Interviewer: The target is the bacterial flagellar assembly factor FliW: MKINTTRFGELEVDNSDIITFKDGLLGFEQLTKFFIVDPGDQTLILWIQSVDDASTAFPIIEPKIFKPDYSVKLLPAELTSLSLENLNEASIYTILTIPQVVTNMSANMKAPIVINNKTKVARQIVLQDSKLEVKYEMYTELKRYIVAYTSDDSVRTNVKLDNTATEATAQTQEQAPKTNPNQNAEA

The starting minibinder is: SRRAQIERIAEAYRRGEDLEELLRAARRELGFDPDDPSPNMTVAEAADALNLVVEGLYYFRSQ

Modelled complex:
């Protein structure tokens, strides 16, 4: 299907990639249909774009990229509401706040987006753990991840070791449905 | 082009620029003044600058 977006222009999106939020997102409860956009080639910050409102999209990131020990514990009723037996079948994202001073960016670790990968039913769930933060400042952790990924000796020396990954492409595109992210980019 | 922007970021990284320097360079590539904290810097523009840096670093690693 063709979907108009203010930020990305017109995108071709498979119906199977449409994510249904039963209760919408916090503050946008009337918007129930979304899809995920990777705005570049293997970027870390993705966008969750409304199907029905071209101007509504939110920056998201997989929280384990910057916090590998991040753990989501859903109540039984929450799992049932998503038709999940466990989180192995789910994708988890956090919504980012990115201010003008980018080093002050934060992720909402208290209310992640949980997507059933098979049904594409999703919820933004406010977790019960009182230690989780709505404004988790994570620039330093994200920087550490980015620097560690690119500071491998083989990478820094421009050595050609690009075929060490066998079946899996060593990329961060997992969990994100691909759309045509570069179709509107001019050269 | 986006590809040329990615390559310039990768080259800056090769020369030893740190992440904050790369973020400023990415904002310049996208047509924004990296030293101007004006209200023209939206969430979308900040996210695109960070993603351009990440694409540049992935390009560097893939060479």
């Amino acid at each position: 299907m063709k979907i108009n977006t203010t930020r990305f222009g017109e995108l071709e999106v498979d119906n199977s990639d449409i994510i249904t939020f039963k209760d919408g997102l916090l503050g946008f409860e009337q918007l129930t249909k979304f899809f995920i956009v990777d705005p570049g080639d293997q970027t870390l910050i993705l966008w969750i774009q409304s199907v029905d409102d071209a101007s509504t999209a939110f920056p998201i990131i997989e929280p384990k990229i910057f916090k590998p020990d991040y753990s989501v514990k859903l109540l039984p009723a929450e799992l049932t509401s998503l038709s999940l037996e466990n989180l192995n079948e789910a994708s988890i994202y956090t919504i980012l706040t990115i201010p003008q001073v980018v080093t002050n960016m934060s992720a909402n670790m208290k209310a992640p987006i949980v997507i059933n990968n098979k049904t594409k039913v999703a919820r933004q769930i406010v977790l019960q753990d009182s230690k989780l933060e709505v404004k988790y400042e994570m620039y330093t952790e994200l920087k550490r991840y980015i620097v560690a990924y690119t500071s491998d000796d083989s990478v820094r020396t421009n050595v050609k070791l690009d075929n060490t990954a066998t079946e899996a492409t060593a990329q961060t595109q997992e969990q994100a449905p691909k759309t045509n992210p570069n179709q509107n980019a001019e050269a | 082009s986006r590809r040329a922007q990615i390559e310039r970021i990768a080259e800056a990284y090769r020369r030893g620029e740190d992440l904050e320097e790369l973020l400023r360079a990415a904002r310049r590539e996208l047509g924004f003044d990296p030293d101007d904290p004006s209200p023209n810097m939206t969430v979308a523009e900040a996210a695109d600058a960070l993603n351009l840096v990440v694409e540049g670093l992935y390009y560097f690693r893939s060479q």

Designer: Every structure and every effect on binding here comes from computational prediction, not measurement.

Interviewer: The first trial is L23→V, in the binder's second helix, where leucine rests against the target's Y139. What happens?

Designer: It is predicted to destabilize the complex, so the start remains the parent, the best design so far. The variant has no reliable placement on FliW, but valine may be too short to reach the tyrosine ring.

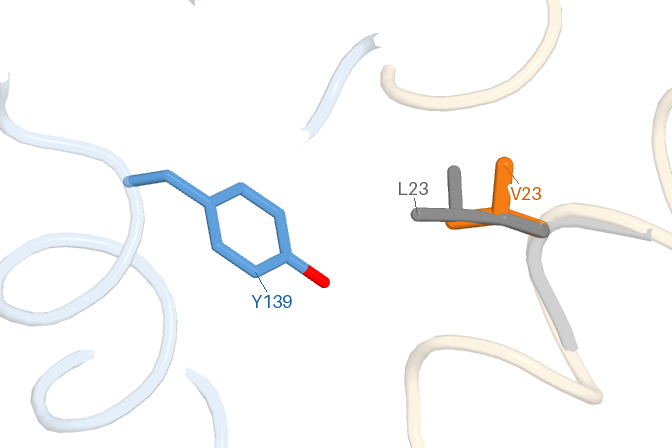
L23→V overlaid on the parent's pose near target Y139, with the old side chain gray, the new one orange and target residues blue. Dashes in these pictures mark polar contacts in a single prediction; some don't hold up in repeat predictions, and the text doesn't count them.

Interviewer: What about A44→H with L57→V, both in helix 3? The alanine touches target R7, and the leucine target T150.

Designer: The calculation strongly disfavors the pair, and the parent stays. The new contacts are uncertain. Histidine might crowd a space suited to alanine, though I cannot separate the two mutations.

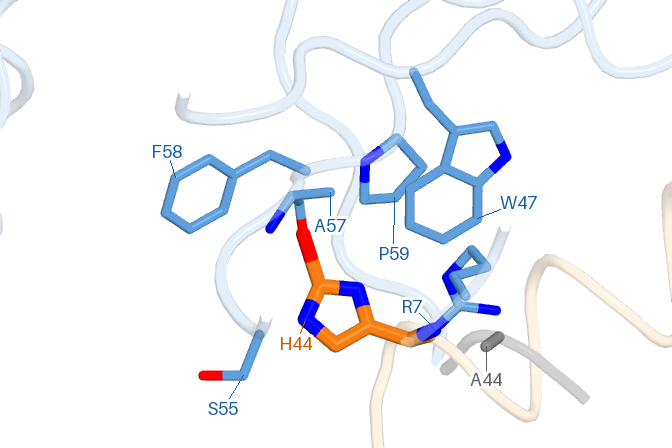
A44→H with target R7, W47, F58 and P59.

Interviewer: In helix 1, Y13 lies against target T150 and hydrogen-bonds to its backbone. How does Y13→I fare?

Designer: Predicted binding is about the same, and the mutation is not kept. Isoleucine still touches T150 but cannot make the hydrogen bond, while binder L19 and L57 replace V54 against target I146. The bond may matter little, or the repacking may compensate.

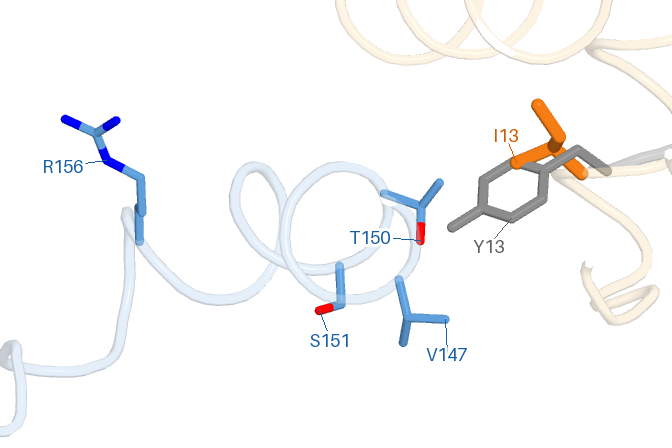
Y13→I with target V147, T150, S151 and R156.

Interviewer: Suppose L23→V, at the contact with target Y139, comes with L50→F. That helix 3 leucine meets target I45 and M105.

Designer: This is expected to be a weaker binder, so both are dropped. No dependable pose emerges. Since L23→V is disfavored alone, we learn little about phenylalanine itself.

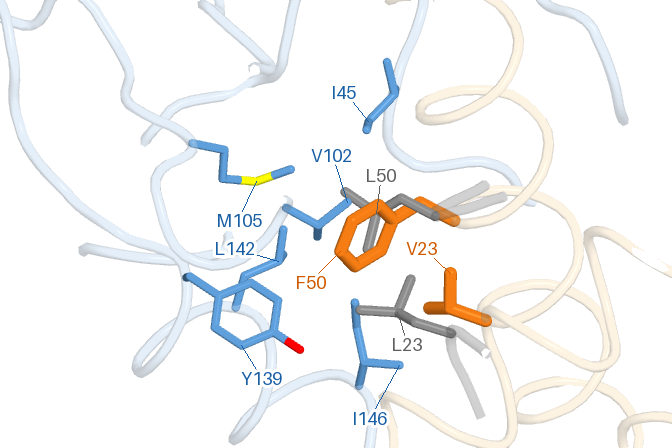
L50→F and L23→V with target I45, V102, M105 and Y139.

Interviewer: And S1→V with R61→K? The terminal serine has no consistent partner, while R61, in helix 3, grazes target Y149, T150, D152 and V155.

Designer: Together they are disfavored by the calculation, and neither stays. The binding geometry is unresolved, leaving the cause unclear, but keeping the positive charge is not enough in this pair.

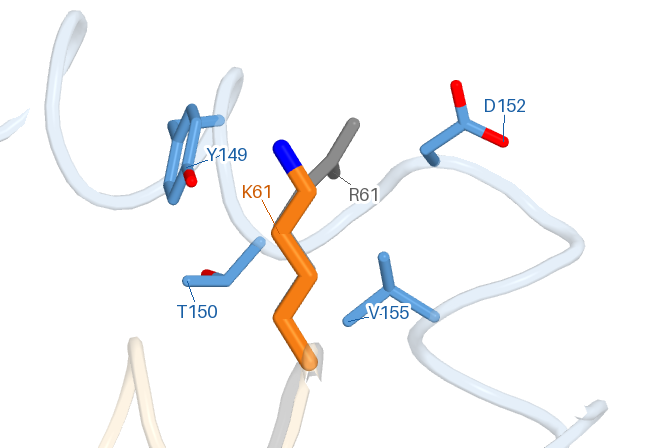
R61→K overlaid on the parent's pose near target Y149, T150, D152 and V155.

Interviewer: What does R61→G do alone, at that same lightly touching position?

Designer: It is predicted to destabilize the complex and is discarded. There are no trustworthy contacts to compare. Glycine's flexibility could fray the helix end, or arginine may offer something that both replacements lack.

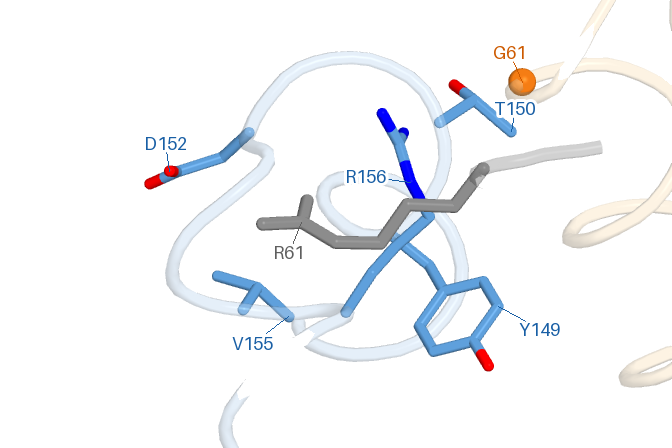
R61→G with target Y149, T150, D152 and V155.

Interviewer: Take L57→V with Y58→Q in helix 3. The leucine contacts target T150, and the tyrosine lies against target Q42 and Y149.

Designer: A weaker binder is expected, so the parent is unchanged. Losing the aromatic ring is a plausible cause, but with two mutations and an uncertain pose, that is only an inference.

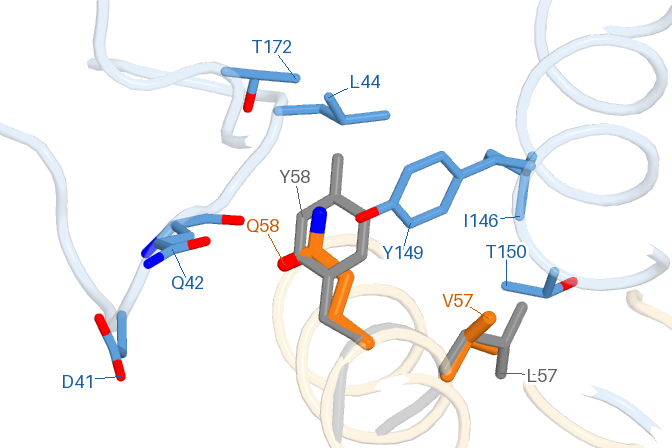
Y58→Q and L57→V overlaid on the parent's pose near target Q42, I146, Y149 and T150.

Interviewer: A46, also in helix 3, just brushes target I98, P99 and V102. What comes of A46→R?

Designer: It is predicted to stabilize the complex greatly, and the variant becomes the parent. Arginine lies along target I98, P99 and Q100 and hydrogen-bonds to the I98 backbone. The binder shifts: its M41 backbone bonds to target Q100 and its L50 reaches target V102, although its L19 leaves target Y139. Arginine probably suits this loop because it spans a gap alanine cannot, then donates hydrogen bonds from its tip.

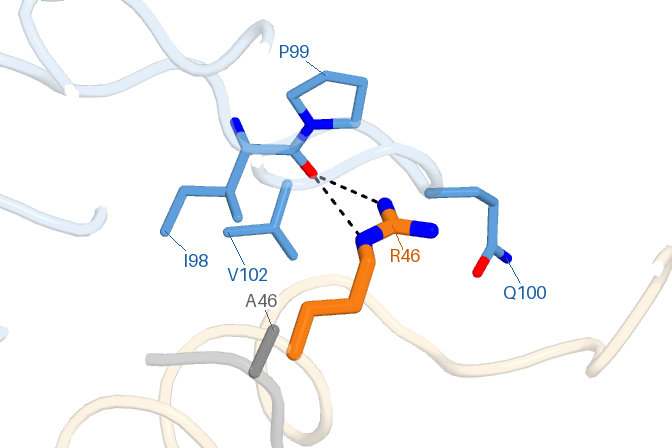
A46→R with target I98, P99, Q100 and V102.

Interviewer: On that parent, consider E45→D with L50→I, both in helix 3. E45 has no lasting contact, and L50 sits against target I45, V102 and M105.

Designer: The calculation favors the pair, and both carry forward. D45 also lacks a steady partner, and I50 touches the same hydrophobic residues. Binder L19 regains target Y139, and binder R61 is no longer near the like-charged target R156. Isoleucine's branching may fit the patch better, but neither mutation can take the credit alone.

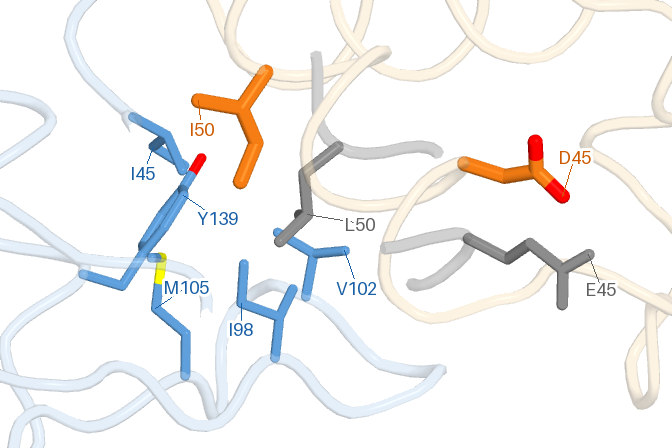
L50→I and E45→D with target I45, I98, V102 and M105.

Interviewer: How about G16→Y with Y58→Q? The glycine is in a binder loop with no regular contact, and Y58 still meets target Q42 and Y149.

Designer: That combination is predicted to destabilize the complex and is set aside. Y16 finds no steady partner, Q58 only skims Q42, and binder E55 loses target T43. This again suggests that the ring at 58 supplies useful packing, though replacing a loop glycine could also carry a cost.

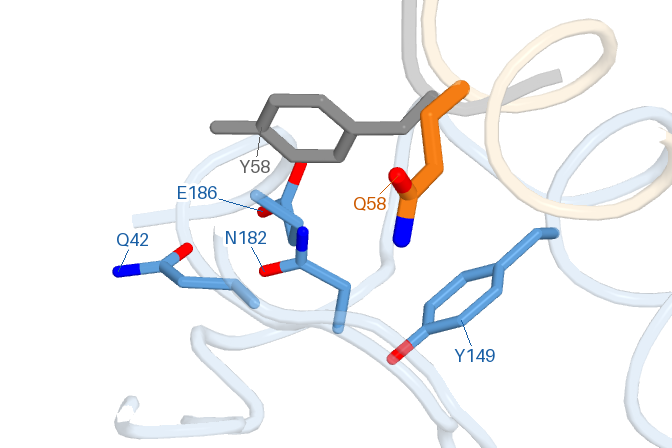
Y58→Q with target Q42 and Y149.

Interviewer: Now Y13→M comes with L57→V. Both old residues touch target T150, and the tyrosine also hydrogen-bonds to it.

Designer: This is expected to be a stronger binder, and it is the new parent. M13 has no persistent contact, while V57 settles against target I146. In the shifted pose, binder E55 meets target Q42 and binder R61 bonds to the backbone of target V147. The gain may come from this reseating. L57→V also appears in two disfavored pairs, so its value may depend on the surrounding sequence.

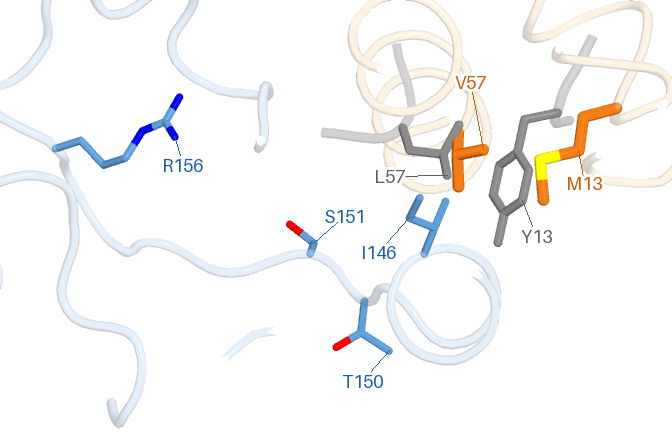
L57→V and Y13→M with target I146, T150, S151 and R156.

Interviewer: What of L19→F with Y58→E? L19, in helix 2, contacts target Y139, K143 and I146, and Y58 contacts target Q42, Y149 and S151.

Designer: The calculation sees little difference, so the parent stays. F19 adds target V147, whereas E58 hardly reaches Y149. The binder moves, bringing its D36 and P37 to the target loop around Q100 while its E20 and L23 lose packing against target Y139. Gains and losses may cancel.

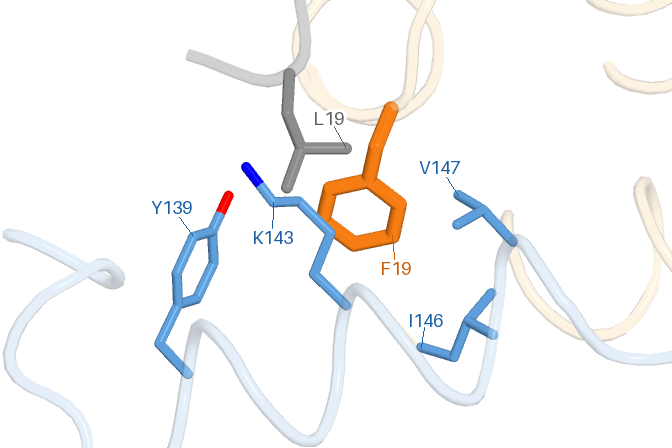
L19→F with target Y139, K143, I146 and V147.

Interviewer: And E20→L with Y58→R? E20, in helix 2, has a salt bridge to target K143 and a hydrogen bond to target Y139. Y58 has the partners I just named.

Designer: These are disfavored by the calculation and left behind. L20 touches Y139 but can make neither polar interaction. R58 bonds to the backbone of target Q42 without the tyrosine's packing, and the pose changes. Either loss could explain the result.

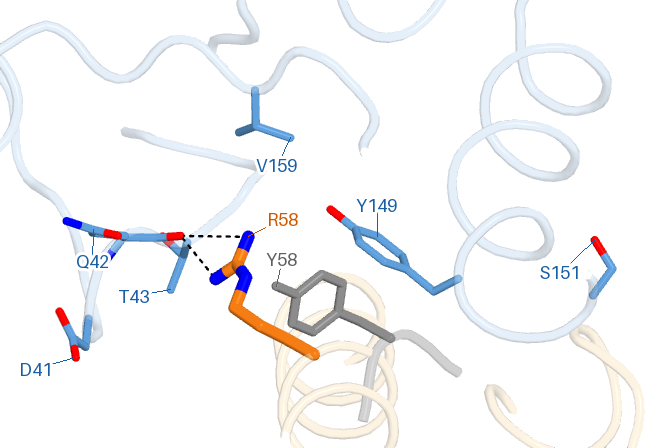
Y58→R with target D41, Q42, T43, Y149 and S151.

Interviewer: In this parent, V43 in helix 3 leans on target W47. What does V43→E do?

Designer: Predicted stability is essentially unchanged, and valine stays. Glutamate contacts target P59 and I98 and bonds to the I98 backbone. Binder D36 gains contacts, while L19 and E20 lose some. The position seems to tolerate quite different chemistry.

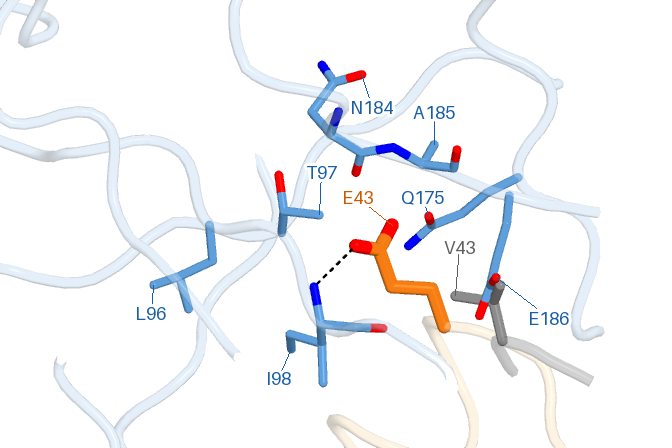
V43→E with target L96, T97 and I98.

Interviewer: What about R46→S? The arginine lies along target I98, P99, Q100 and V102, hydrogen-bonding to Q100 and the backbones of I98 and P99.

Designer: A much weaker binder is expected, so arginine remains. Serine makes only glancing contact with the loop, much as alanine does. A polar group apparently needs enough reach to be useful here.

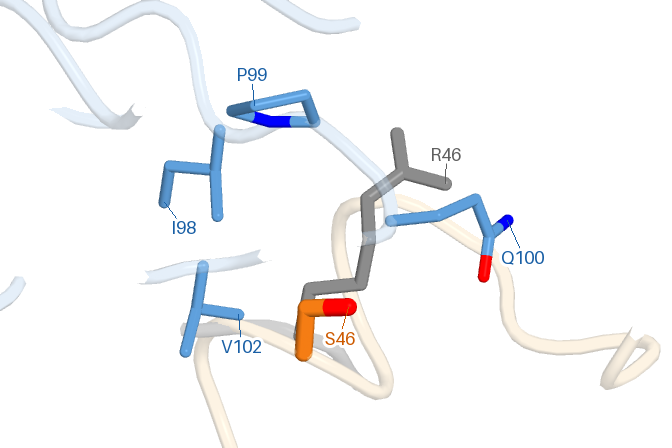
R46→S with target I98, P99, Q100 and V102.

Interviewer: Which design comes out best overall?

Designer: The one carrying Y13→M, E45→D, A46→R, L50→I and L57→V. It has a confidently modelled interface and is expected to be a far stronger binder than the start: SRRAQIERIAEAMRRGEDLEELLRAARRELGFDPDDPSPNMTVADRADAINLVVEGVYYFRSQ

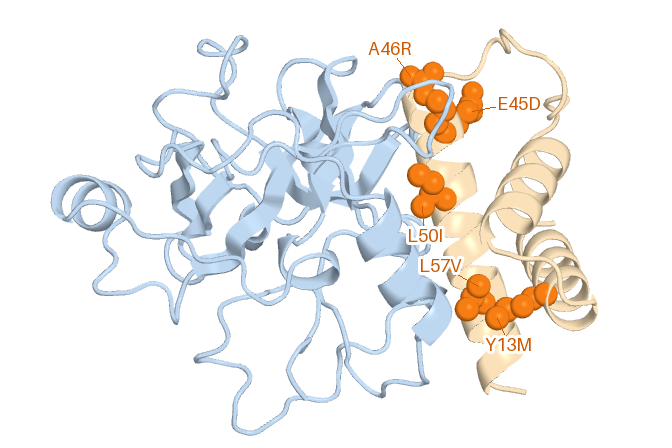
The whole final complex, with FliW pale blue, the binder pale orange and side chains that differ from the start as orange spheres.

Interviewer: So what does FliW want from a binder?

Designer: Most clearly, the predictions favor arginine at binder position 46, reaching the target's I98 to V102 loop. The rest of helix 3 supplies compact hydrophobic side chains: A44 and A47 against target W47, I50 against target I45, V102 and M105, and V54 and V57 against target I146. Binder N51 and R61 hydrogen-bond to the target backbone, and Y58 offers a ring to target Q42 and Y149. In helix 2, the favored design keeps L19 and L23 on target Y139 and an acidic E20 beside target K143.

The predictions argue against short side chains at 46, valine at 23 and glycine at 61. Histidine at 44, leucine at 20 and losing the ring at 58 look risky, but that evidence comes only from paired mutations. Positions 47, 51 and 54 are never varied, so their roles rest on modelled contacts alone.